Tuning an antibody against a YCII-related protein

The target is a YCII-related domain-containing protein from an Intrasporangiaceae bacterium. Its site combines the face of a helix with neighbouring loops and glycine-rich strands.

Target sequence: MPHYLLSVHHGDDNALPPGVDPESVYAAVEAFNQRLVEEGSMVFAGGLMPASTARLAHRGGEVTEGPKVQADEYMGGFWVVDVPDDQAALELAKAAVATGCSWAIEVRPFQAM

Starting antibody Fv: VH: QVQLVQSGAEVKKPGSSVKVSCKASGGESNNKIISWVRQAPGQGLEWMGWIVIFNGITNYAQKFQGRVIITADESSNTAYMELNSLKSEDTAVYYCAKIVYEGENIFSEDKARWFDIWGQGTMVTVSS VL: DIVLTQTPLSLPVSLGDQASISCRSSQSLLLSNGNNLLHWYLQKPGQSPKLLIYKASNRASGVPDRFSGSGSGTDFTLKISRVEAEDLGVYFCSQSLSISKYTFGAGTKLELK

Co-folded model of the target and the binder:
């Protein structure tokens, strides 16, 4: 089955959306992760350190600090899911956004391997 | 201070349903994670499930899956537990309790959790 | 399911005695960050349970110093240095390792001889 990236984007320092209780989001995301594992949809999931910790390795060997693109939000974490099609991936994304973890969940299919 | 106030005692016949409410008040946030735990007379505690009030996301104990429905009304900060197809062995005190979650970020697997504040309990008696 | 075994089930004491209650878990409750997800509650006659100790050794707010918790992994102990009349009741250990499988010990009744 195809793989999809479901990504969470946050403001500076991985800030959650305002007005959302972090404890409630933690509980909701753990329940979502448990569902993905039980259904066999979970391939991998992870949180990222804030974009301020990013480094860029350039052609020629130079390393510089900062995210590649300055933005209002940066990827703070993601799920890689194994589901039959786009519709299934979007249904999982709707469940993920319902946790309160992000204003939106970006869904991108992986290229064929 | 968070307080949990539950609805009053109920007497039910076998085969019927009961719906117990748990209103949360106080504290710094109206968003709560509410768990339901029951205690049969002279017996220990048995976890039934929990709900995140703000979005209605639930998790149920396997034993109660299909018989219990936990819901919430965010505007009144109230959780509800409905238990269907009652039997005499469902006679118990039903408690709600607030779950505390401790963690640093969304994806950490090392989150800690426990029940900190309990409601006063609701006696449900099932008899013919 | 994770089984919690409390001993003793009944603990008769005189006021002023030291009391010790054991809780053993069928699985380790130790997280990789060093936290033990074992908690202690006291239920006085006719009352709801009240939190005493969380994460094995942390006293909840308002709990007197005479209560202490210890242990790690599978073996845990609650101690009362000098039993007072208000300490009488049933003590439960509880584990929260999984979001969907909370379990409790059978309880230890602390009562006067």
């Amino acid at each position: 089955m195809p793989h999809y990236l479901l990504s969470v984007h946050h403001g500076d320092d991985n800030a959650l959306p305002p007005g959302v209780d972090p404890e409630s989001v933690y509980a909701a995301v753990e329940a979502f992760n448990q569902r993905l594992v039980e259904e066999g949809s979970m391939v991998f999931a992870g949180g990222l350190m804030p974009a301020s910790t990013a480094r860029l390795a350039h052609r020629g060997g130079e390393v510089t600090e900062g995210p590649k693109v300055q933005a209002d939000e940066y990827m703070g974490g993601f799920w890689v899911v194994d589901v039959p099609d786009d519709q299934a991936a979007l249904e999982l994304a709707k469940a993920a956004v319902a946790t309160g973890c992000s204003w939106a969940i970006e869904v991108r299919p992986f290229q064929a391997m | 201070q968070v307080q949990l106030v539950q609805s009053g005692a109920e007497v039910k016949k076998p085969g019927s349903s009961v719906k117990v409410s748990c209103k949360a008040s106080g504290g710094e946030s109206n968003n709560k994670i509410i768990s339901w735990v029951r205690q049969a007379p002279g017996q220990g505690l048995e976890w039934m499930g929990w709900i995140v009030i703000f979005n209605g996301i639930t998790n149920y104990a396997q034993k109660f899956q299909g018989r219990v429905i936990i819901t919430a009304d965010e505007s009144s900060n109230t959780a509800y537990m409905e238990l269907n197809s009652l039997k005499s062995e469902d006679t118990a005190v039903y408690y709600c309790a607030k779950i505390v979650y401790e963690g640093e970020n969304i994806f950490s697997e090392d989150k800690a959790r426990w029940f900190d504040i309990w409601g006063q309990g609701t006696m449900v008696t099932v008899s013919s | 399911d994770i089984v919690l075994t409390q001993t003793p089930l009944s603990l008769p004491v005189s006021l002023g005695d030291q009391a010790s209650i054991s809780c053993r878990s069928s699985q380790s409750l130790l997280l990789s960050n060093g936290n033990n997800l074992l908690h202690w509650y006291l239920q006085k006659p006719g009352q709801s349970p009240k939190l005493l100790i969380y994460k094995a050794s942390n006293r909840a707010s308002g709990v007197p110093d005479r209560f202490s918790g210890s242990g790690s992994g599978t073996d845990f102990t609650l101690k009362i240095s000098r039993v007072e009349a208000e300490d009488l009741g049933v003590y439960f250990c509880s584990q929260s390792l999984s979001i969907s499988k909370y379990t409790f010990g059978a309880g230890t009744k602390l009562e006067l001889k």

HC and LC mark the antibody's heavy and light chains, each numbered sequentially. Every structure and effect described here comes from computational prediction, not measurement.

At the start, HC Y101, K111 and R113 meet the target helix around E30. HC I106 touches target L16, V29 and C101, while HC F107 lies against the strands.

Problem 1. Could you say whether HC I57N/Y101N/I106F is likely to hurt the interaction with the target?

Solution. Yes, it is predicted to hurt badly. In the baseline, HC I57 covers target A28 and T99, and HC Y101 lies along the helix. Asparagines offer less nonpolar surface, and phenylalanine may crowd HC 106, but the variant has no reliable pose to confirm either idea.

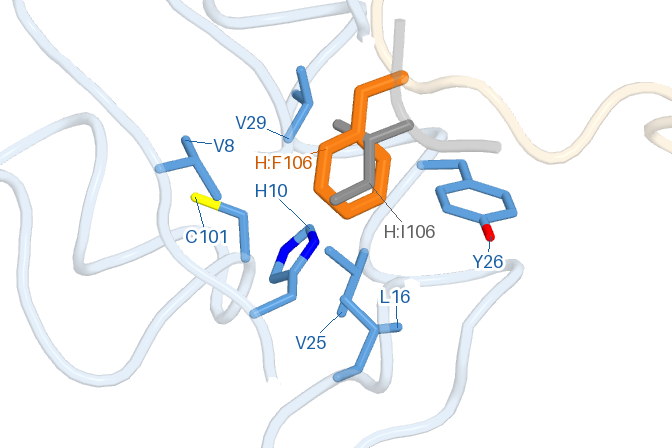
HC I106F near target L16, V29 and C101, with the old side chain gray, the new one orange and target residues blue. In every panel, a dashed line is a polar contact in that particular model; the text counts only contacts that most of the models share.

Problem 2. Before HC I33T/Y101W/I106V/F107H goes on the order sheet, does it hurt binding?

Solution. Yes, predicted binding suffers greatly. No dependable complex emerges. HC I33, I106 and F107 all provide nonpolar contact in the baseline, so smaller or more polar replacements may loosen the fit, though no single substitution can be blamed.

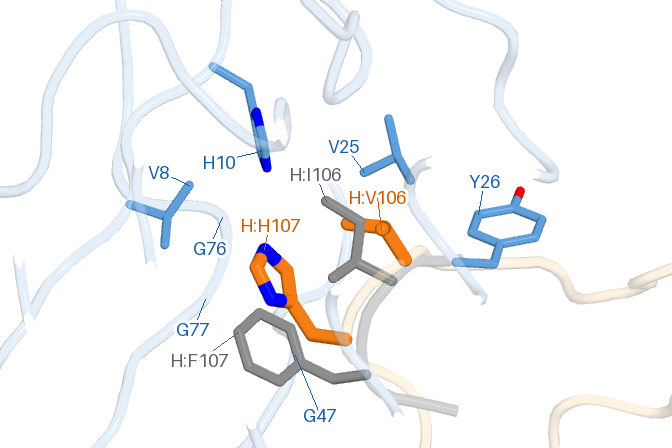
HC I106V/F107H beside target V8, H10, Y26 and G47.

Problem 3. Does HC Y101F/F107Y/K111Y tend to improve or spoil binding?

Solution. It tends to spoil it in the model. HC F101 loses the hydrogen bonds to target E23 and E30. HC Y107 gains hydrogen bonds to target H10 and the backbone of G76 and G77, but gives up V8, A45, G46, F78 and W79. HC Y111 keeps the lysine's partners. The losses may outweigh the new bonds.

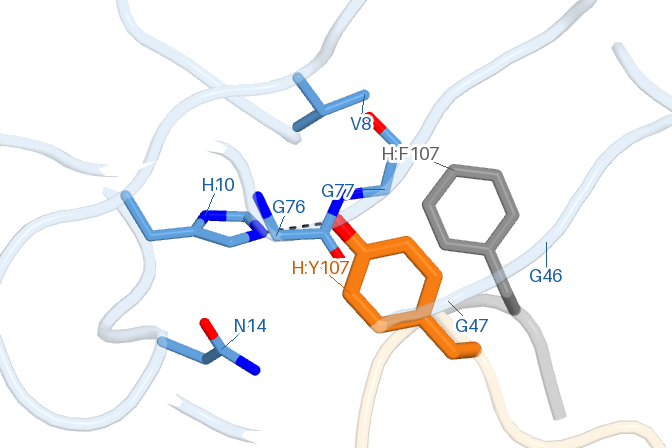
HC F107Y among target H10, G47, G76 and G77.

Problem 4. Does HC Y101H/F107I with LC S98L compromise recognition of the target?

Solution. Yes, predicted recognition is severely compromised. LC S98 only grazes target Q34 in the baseline, whereas both HC rings make broad contact. Shrinking those side chains is a plausible cause, although the variant cannot be placed with confidence.

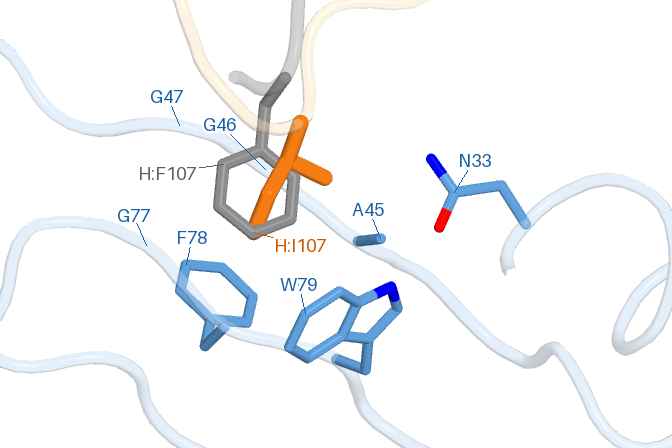
HC F107I beside target A45, G46, G47, F78 and W79.

Problem 5. Gain, loss or no change from HC E104M/F107Y?

Solution. A predicted loss. HC M104 gains a hydrogen bond from its backbone to target Y26. HC Y107 bonds to target H10 but again sheds much of the strand packing, and HC I106 shifts from target V29 to Y26. The added bonds apparently fail to compensate.

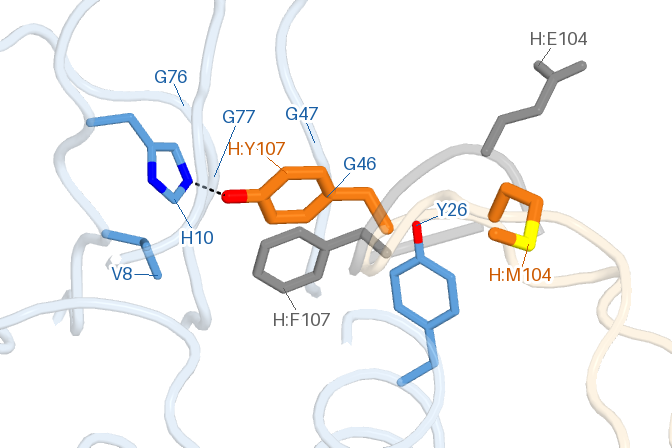
HC E104M/F107Y with target H10, Y26, G47 and G77.

Problem 6. Identify the impact of HC I57K/N59F on binding strength.

Solution. Computed binding strength decreases. HC K57 leaves target A28 and T99 for A31, HC F59 settles against target A31 and Q34, and HC W50 loses its contact with that alanine. A charge may suit this alanine-rich face poorly, or the new ring may displace useful packing. The starting design remains the baseline.

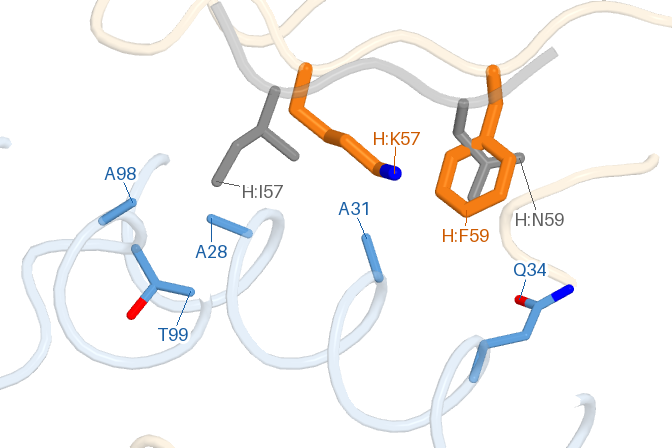
HC I57K/N59F facing target A28, A31, Q34 and T99.

Problem 7. Is HC Y101W/K111Y likely to hurt the interaction?

Solution. No, it is predicted to help, and both substitutions enter the baseline. HC W101 preserves the hydrogen bonds to target E23 and E30 and the packing along the helix. HC Y111, like the lysine, rests on target Y26 and E30. With the partners unchanged, broader aromatic surfaces may simply cover them better, but this round does not separate the two effects.

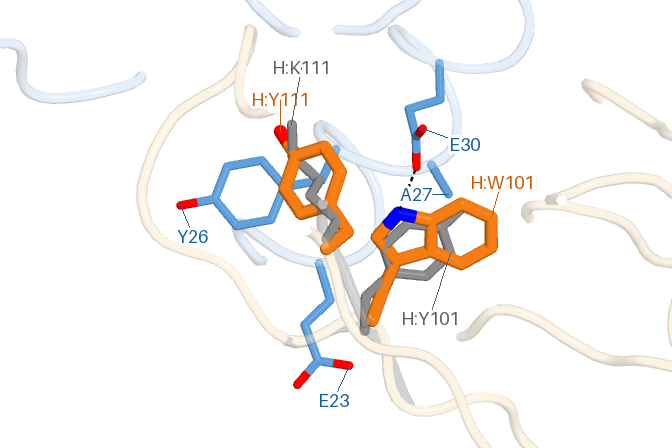
HC Y101W/K111Y along target E23, Y26, A27 and E30.

Problem 8. Before HC S29Y/V52I is ordered, does it hurt binding?

Solution. No, it is essentially neutral in the prediction, and the baseline stays. HC Y29 reaches target V20, D21 and P22, where serine only brushed D21. HC I52 extends from target S24 to A27 and A28, while HC W50 loses target A27. Extra contact need not bring an advantage.

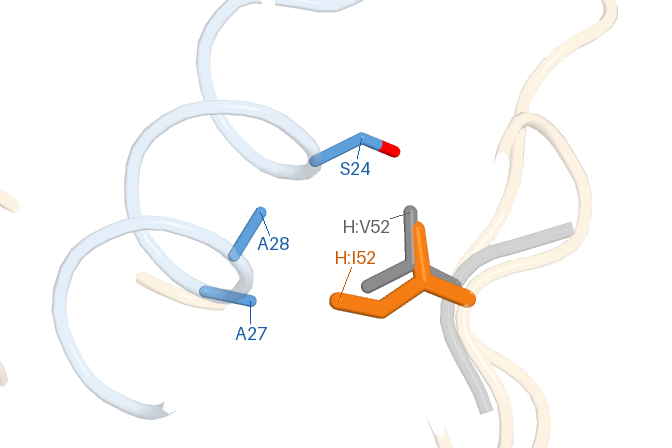
HC V52I against target S24, A27 and A28.

Problem 9. Would you expect HC F54I/I106R/Y111F/R113S to improve or spoil binding?

Solution. It spoils modelled binding severely. The pose is unreliable, so the reasons are inferences. Serine cannot keep the salt bridge from HC R113 to target E30, and arginine brings a charge where HC I106 now touches target V8 and Y26.

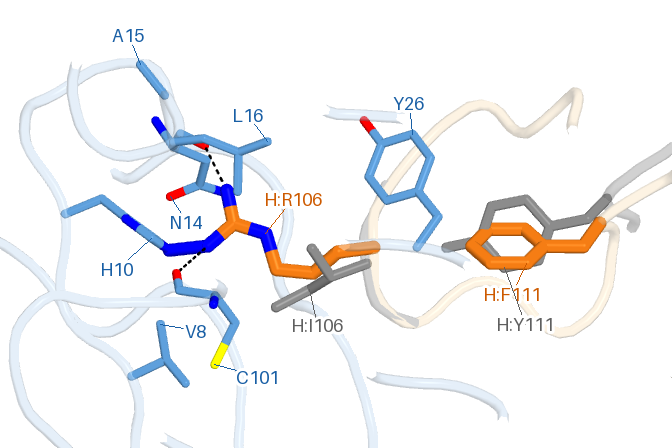
HC I106R/Y111F near target V8, H10, L16 and Y26.

Problem 10. Does HC N31R/V52N/N105A with LC I99V compromise recognition?

Solution. Yes, computed recognition falls sharply, with no trustworthy pose. In the baseline, HC N31 hydrogen-bonds to the backbone of target G19, HC V52 touches target S24, and LC I99 meets target E30 and Q34. Disturbing these supports together may explain the fall.

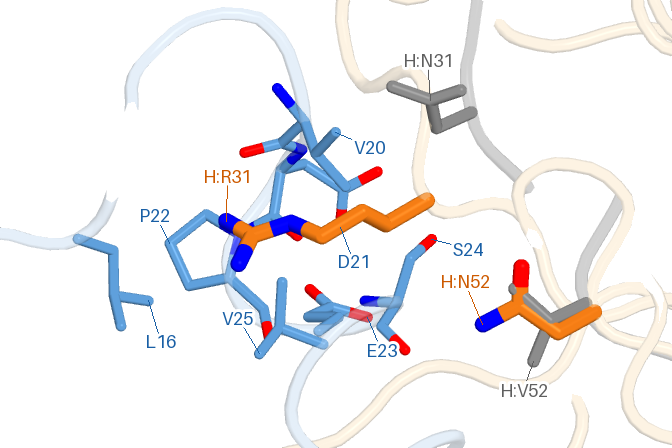
HC N31R/V52N, laid onto the baseline pose, near target V20, D21 and S24.

Problem 11. Gain, loss or no change from HC S29F/W101F with LC I99P?

Solution. A loss, as modelled. HC F101 keeps packing against target E23 and A27 but loses Y26, E30 and the hydrogen bonds. LC P99 drops target Q34, and HC F29 finds no lasting partner. The grip on the helix appears to thin.

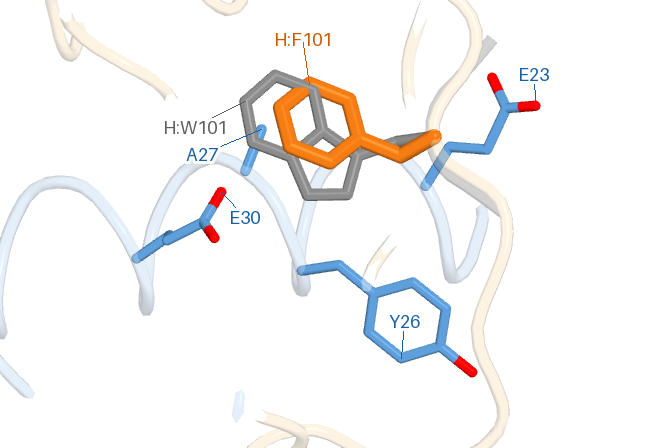
HC W101F beside target E23, Y26, A27 and E30.

Problem 12. Identify the impact of HC W101F/E104D/I106K with LC I99P on binding strength.

Solution. Predicted binding strength decreases greatly. HC F101 retains its packing and backbone bond this time, but has no side-chain donor for target E30. HC K106 abandons target V8 and Y26 and merely skims M49, suggesting that charge fits poorly here. HC D104 keeps its backbone bond, while LC P99 loses target Q34 and HC Y111 loses target E30.

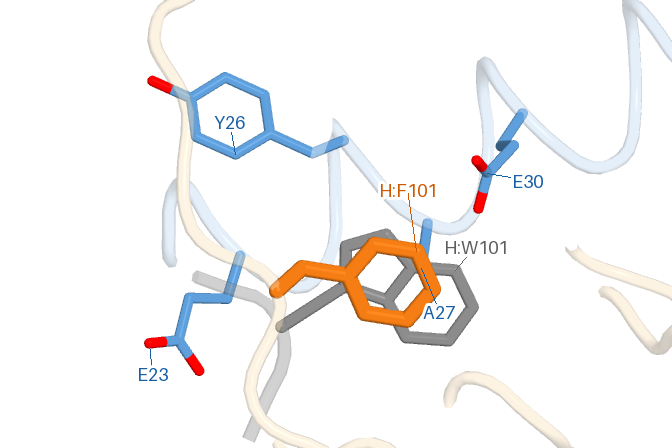
HC W101F with target helix residues E23, Y26, A27 and E30.

Problem 13. Could you say whether HC I57V/V100F/W101R with LC S100I is likely to hurt the interaction?

Solution. Yes, it is expected to hurt a great deal. No convincing pose remains. Arginine may be a poor stand-in for the broad ring of HC W101, and added bulk at HC 100 and LC 100, which previously only grazed the target, could also interfere.

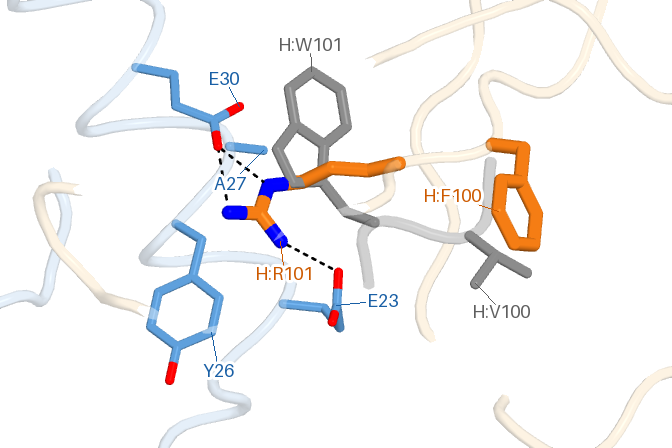
HC V100F/W101R near target E23, Y26, A27 and E30.

Problem 14. Before HC S29Y/V52I/I57M goes on the order sheet, does it hurt binding?

Solution. No, it helps predicted binding, and all three join the baseline. HC Y29 and I52 repeat their contacts from round 8, where the pair is neutral, so HC I57M appears decisive in this setting. Methionine keeps target A28 and loses T99. Its flexibility might ease the fit, but the contacts do not explain the gain.

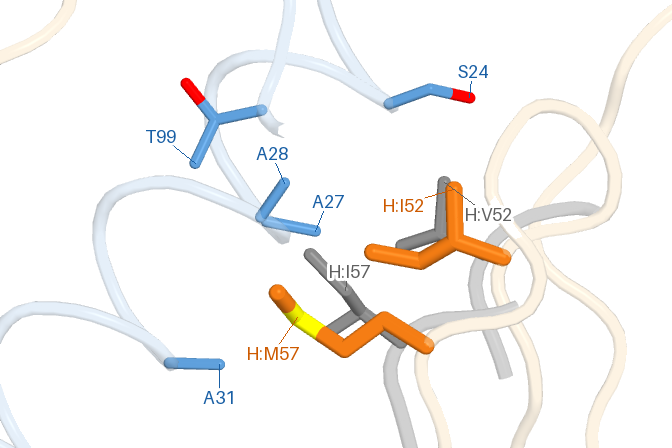
HC V52I/I57M beside target S24, A27, A28 and T99.

Problem 15. Does HC F107Y with LC N58D/K101N/Y102F tend to improve or spoil binding?

Solution. It tends to improve modelled binding, and all four are carried forward. HC Y107 trades part of its strand packing for hydrogen bonds to target H10 and the backbone of G76 and G77, while HC I106 moves from target V8 to V25. None of the substituted LC residues contacts the target steadily. Because HC F107Y also appears in the losses of rounds 3 and 5, its value may depend on its neighbours, or the LC substitutions may help indirectly.

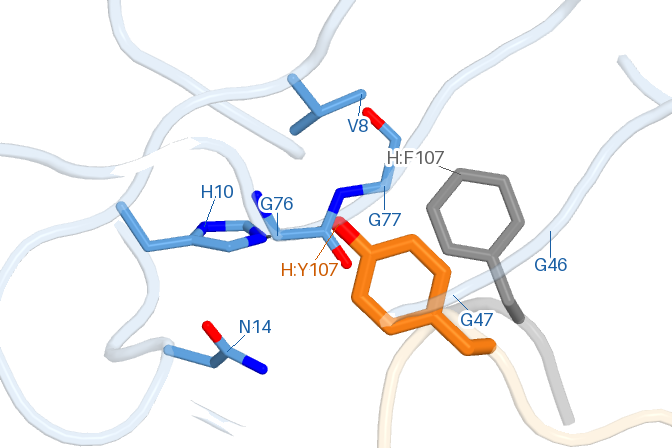
HC F107Y among target V8, H10, G47, G76 and G77.

This last baseline is the best design overall, with predicted binding far better than at the start.

Final antibody Fv: VH: QVQLVQSGAEVKKPGSSVKVSCKASGGEYNNKIISWVRQAPGQGLEWMGWIIIFNGMTNYAQKFQGRVIITADESSNTAYMELNSLKSEDTAVYYCAKIVWEGENIYSEDYARWFDIWGQGTMVTVSS VL: DIVLTQTPLSLPVSLGDQASISCRSSQSLLLSNGNNLLHWYLQKPGQSPKLLIYKASDRASGVPDRFSGSGSGTDFTLKISRVEAEDLGVYFCSQSLSISNFTFGAGTKLELK

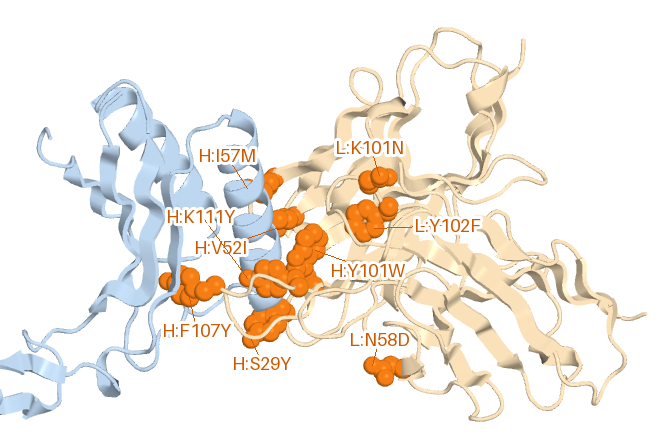
The final complex, with the target pale blue, the antibody pale orange and side chains that differ from the start as orange spheres.

The predictions favor a binder that covers the target helix with aromatic rings and gives its E30 polar partners. HC 101 suits a large ring that can donate a hydrogen bond, with tryptophan faring best alongside HC Y111, while HC R113 supplies the salt bridge. Nonpolar HC I52 and M57 suit the small side chains around target A28, and LC I99 and S100 provide packing and a hydrogen bond at target Q34.

Beside the helix, the predictions favor isoleucine at HC 106 and a flat ring at HC 107, where the target's glycines leave backbone accessible. Tyrosine there hydrogen-bonds to that backbone and to target H10, though it accompanies a gain only in the final setting. The choices to avoid, all judged from combined substitutions, are charge at HC 57 or 106, smaller side chains at HC 107, proline at LC 99, loss of HC R113, and an HC 101 that lacks either the large ring or its donor.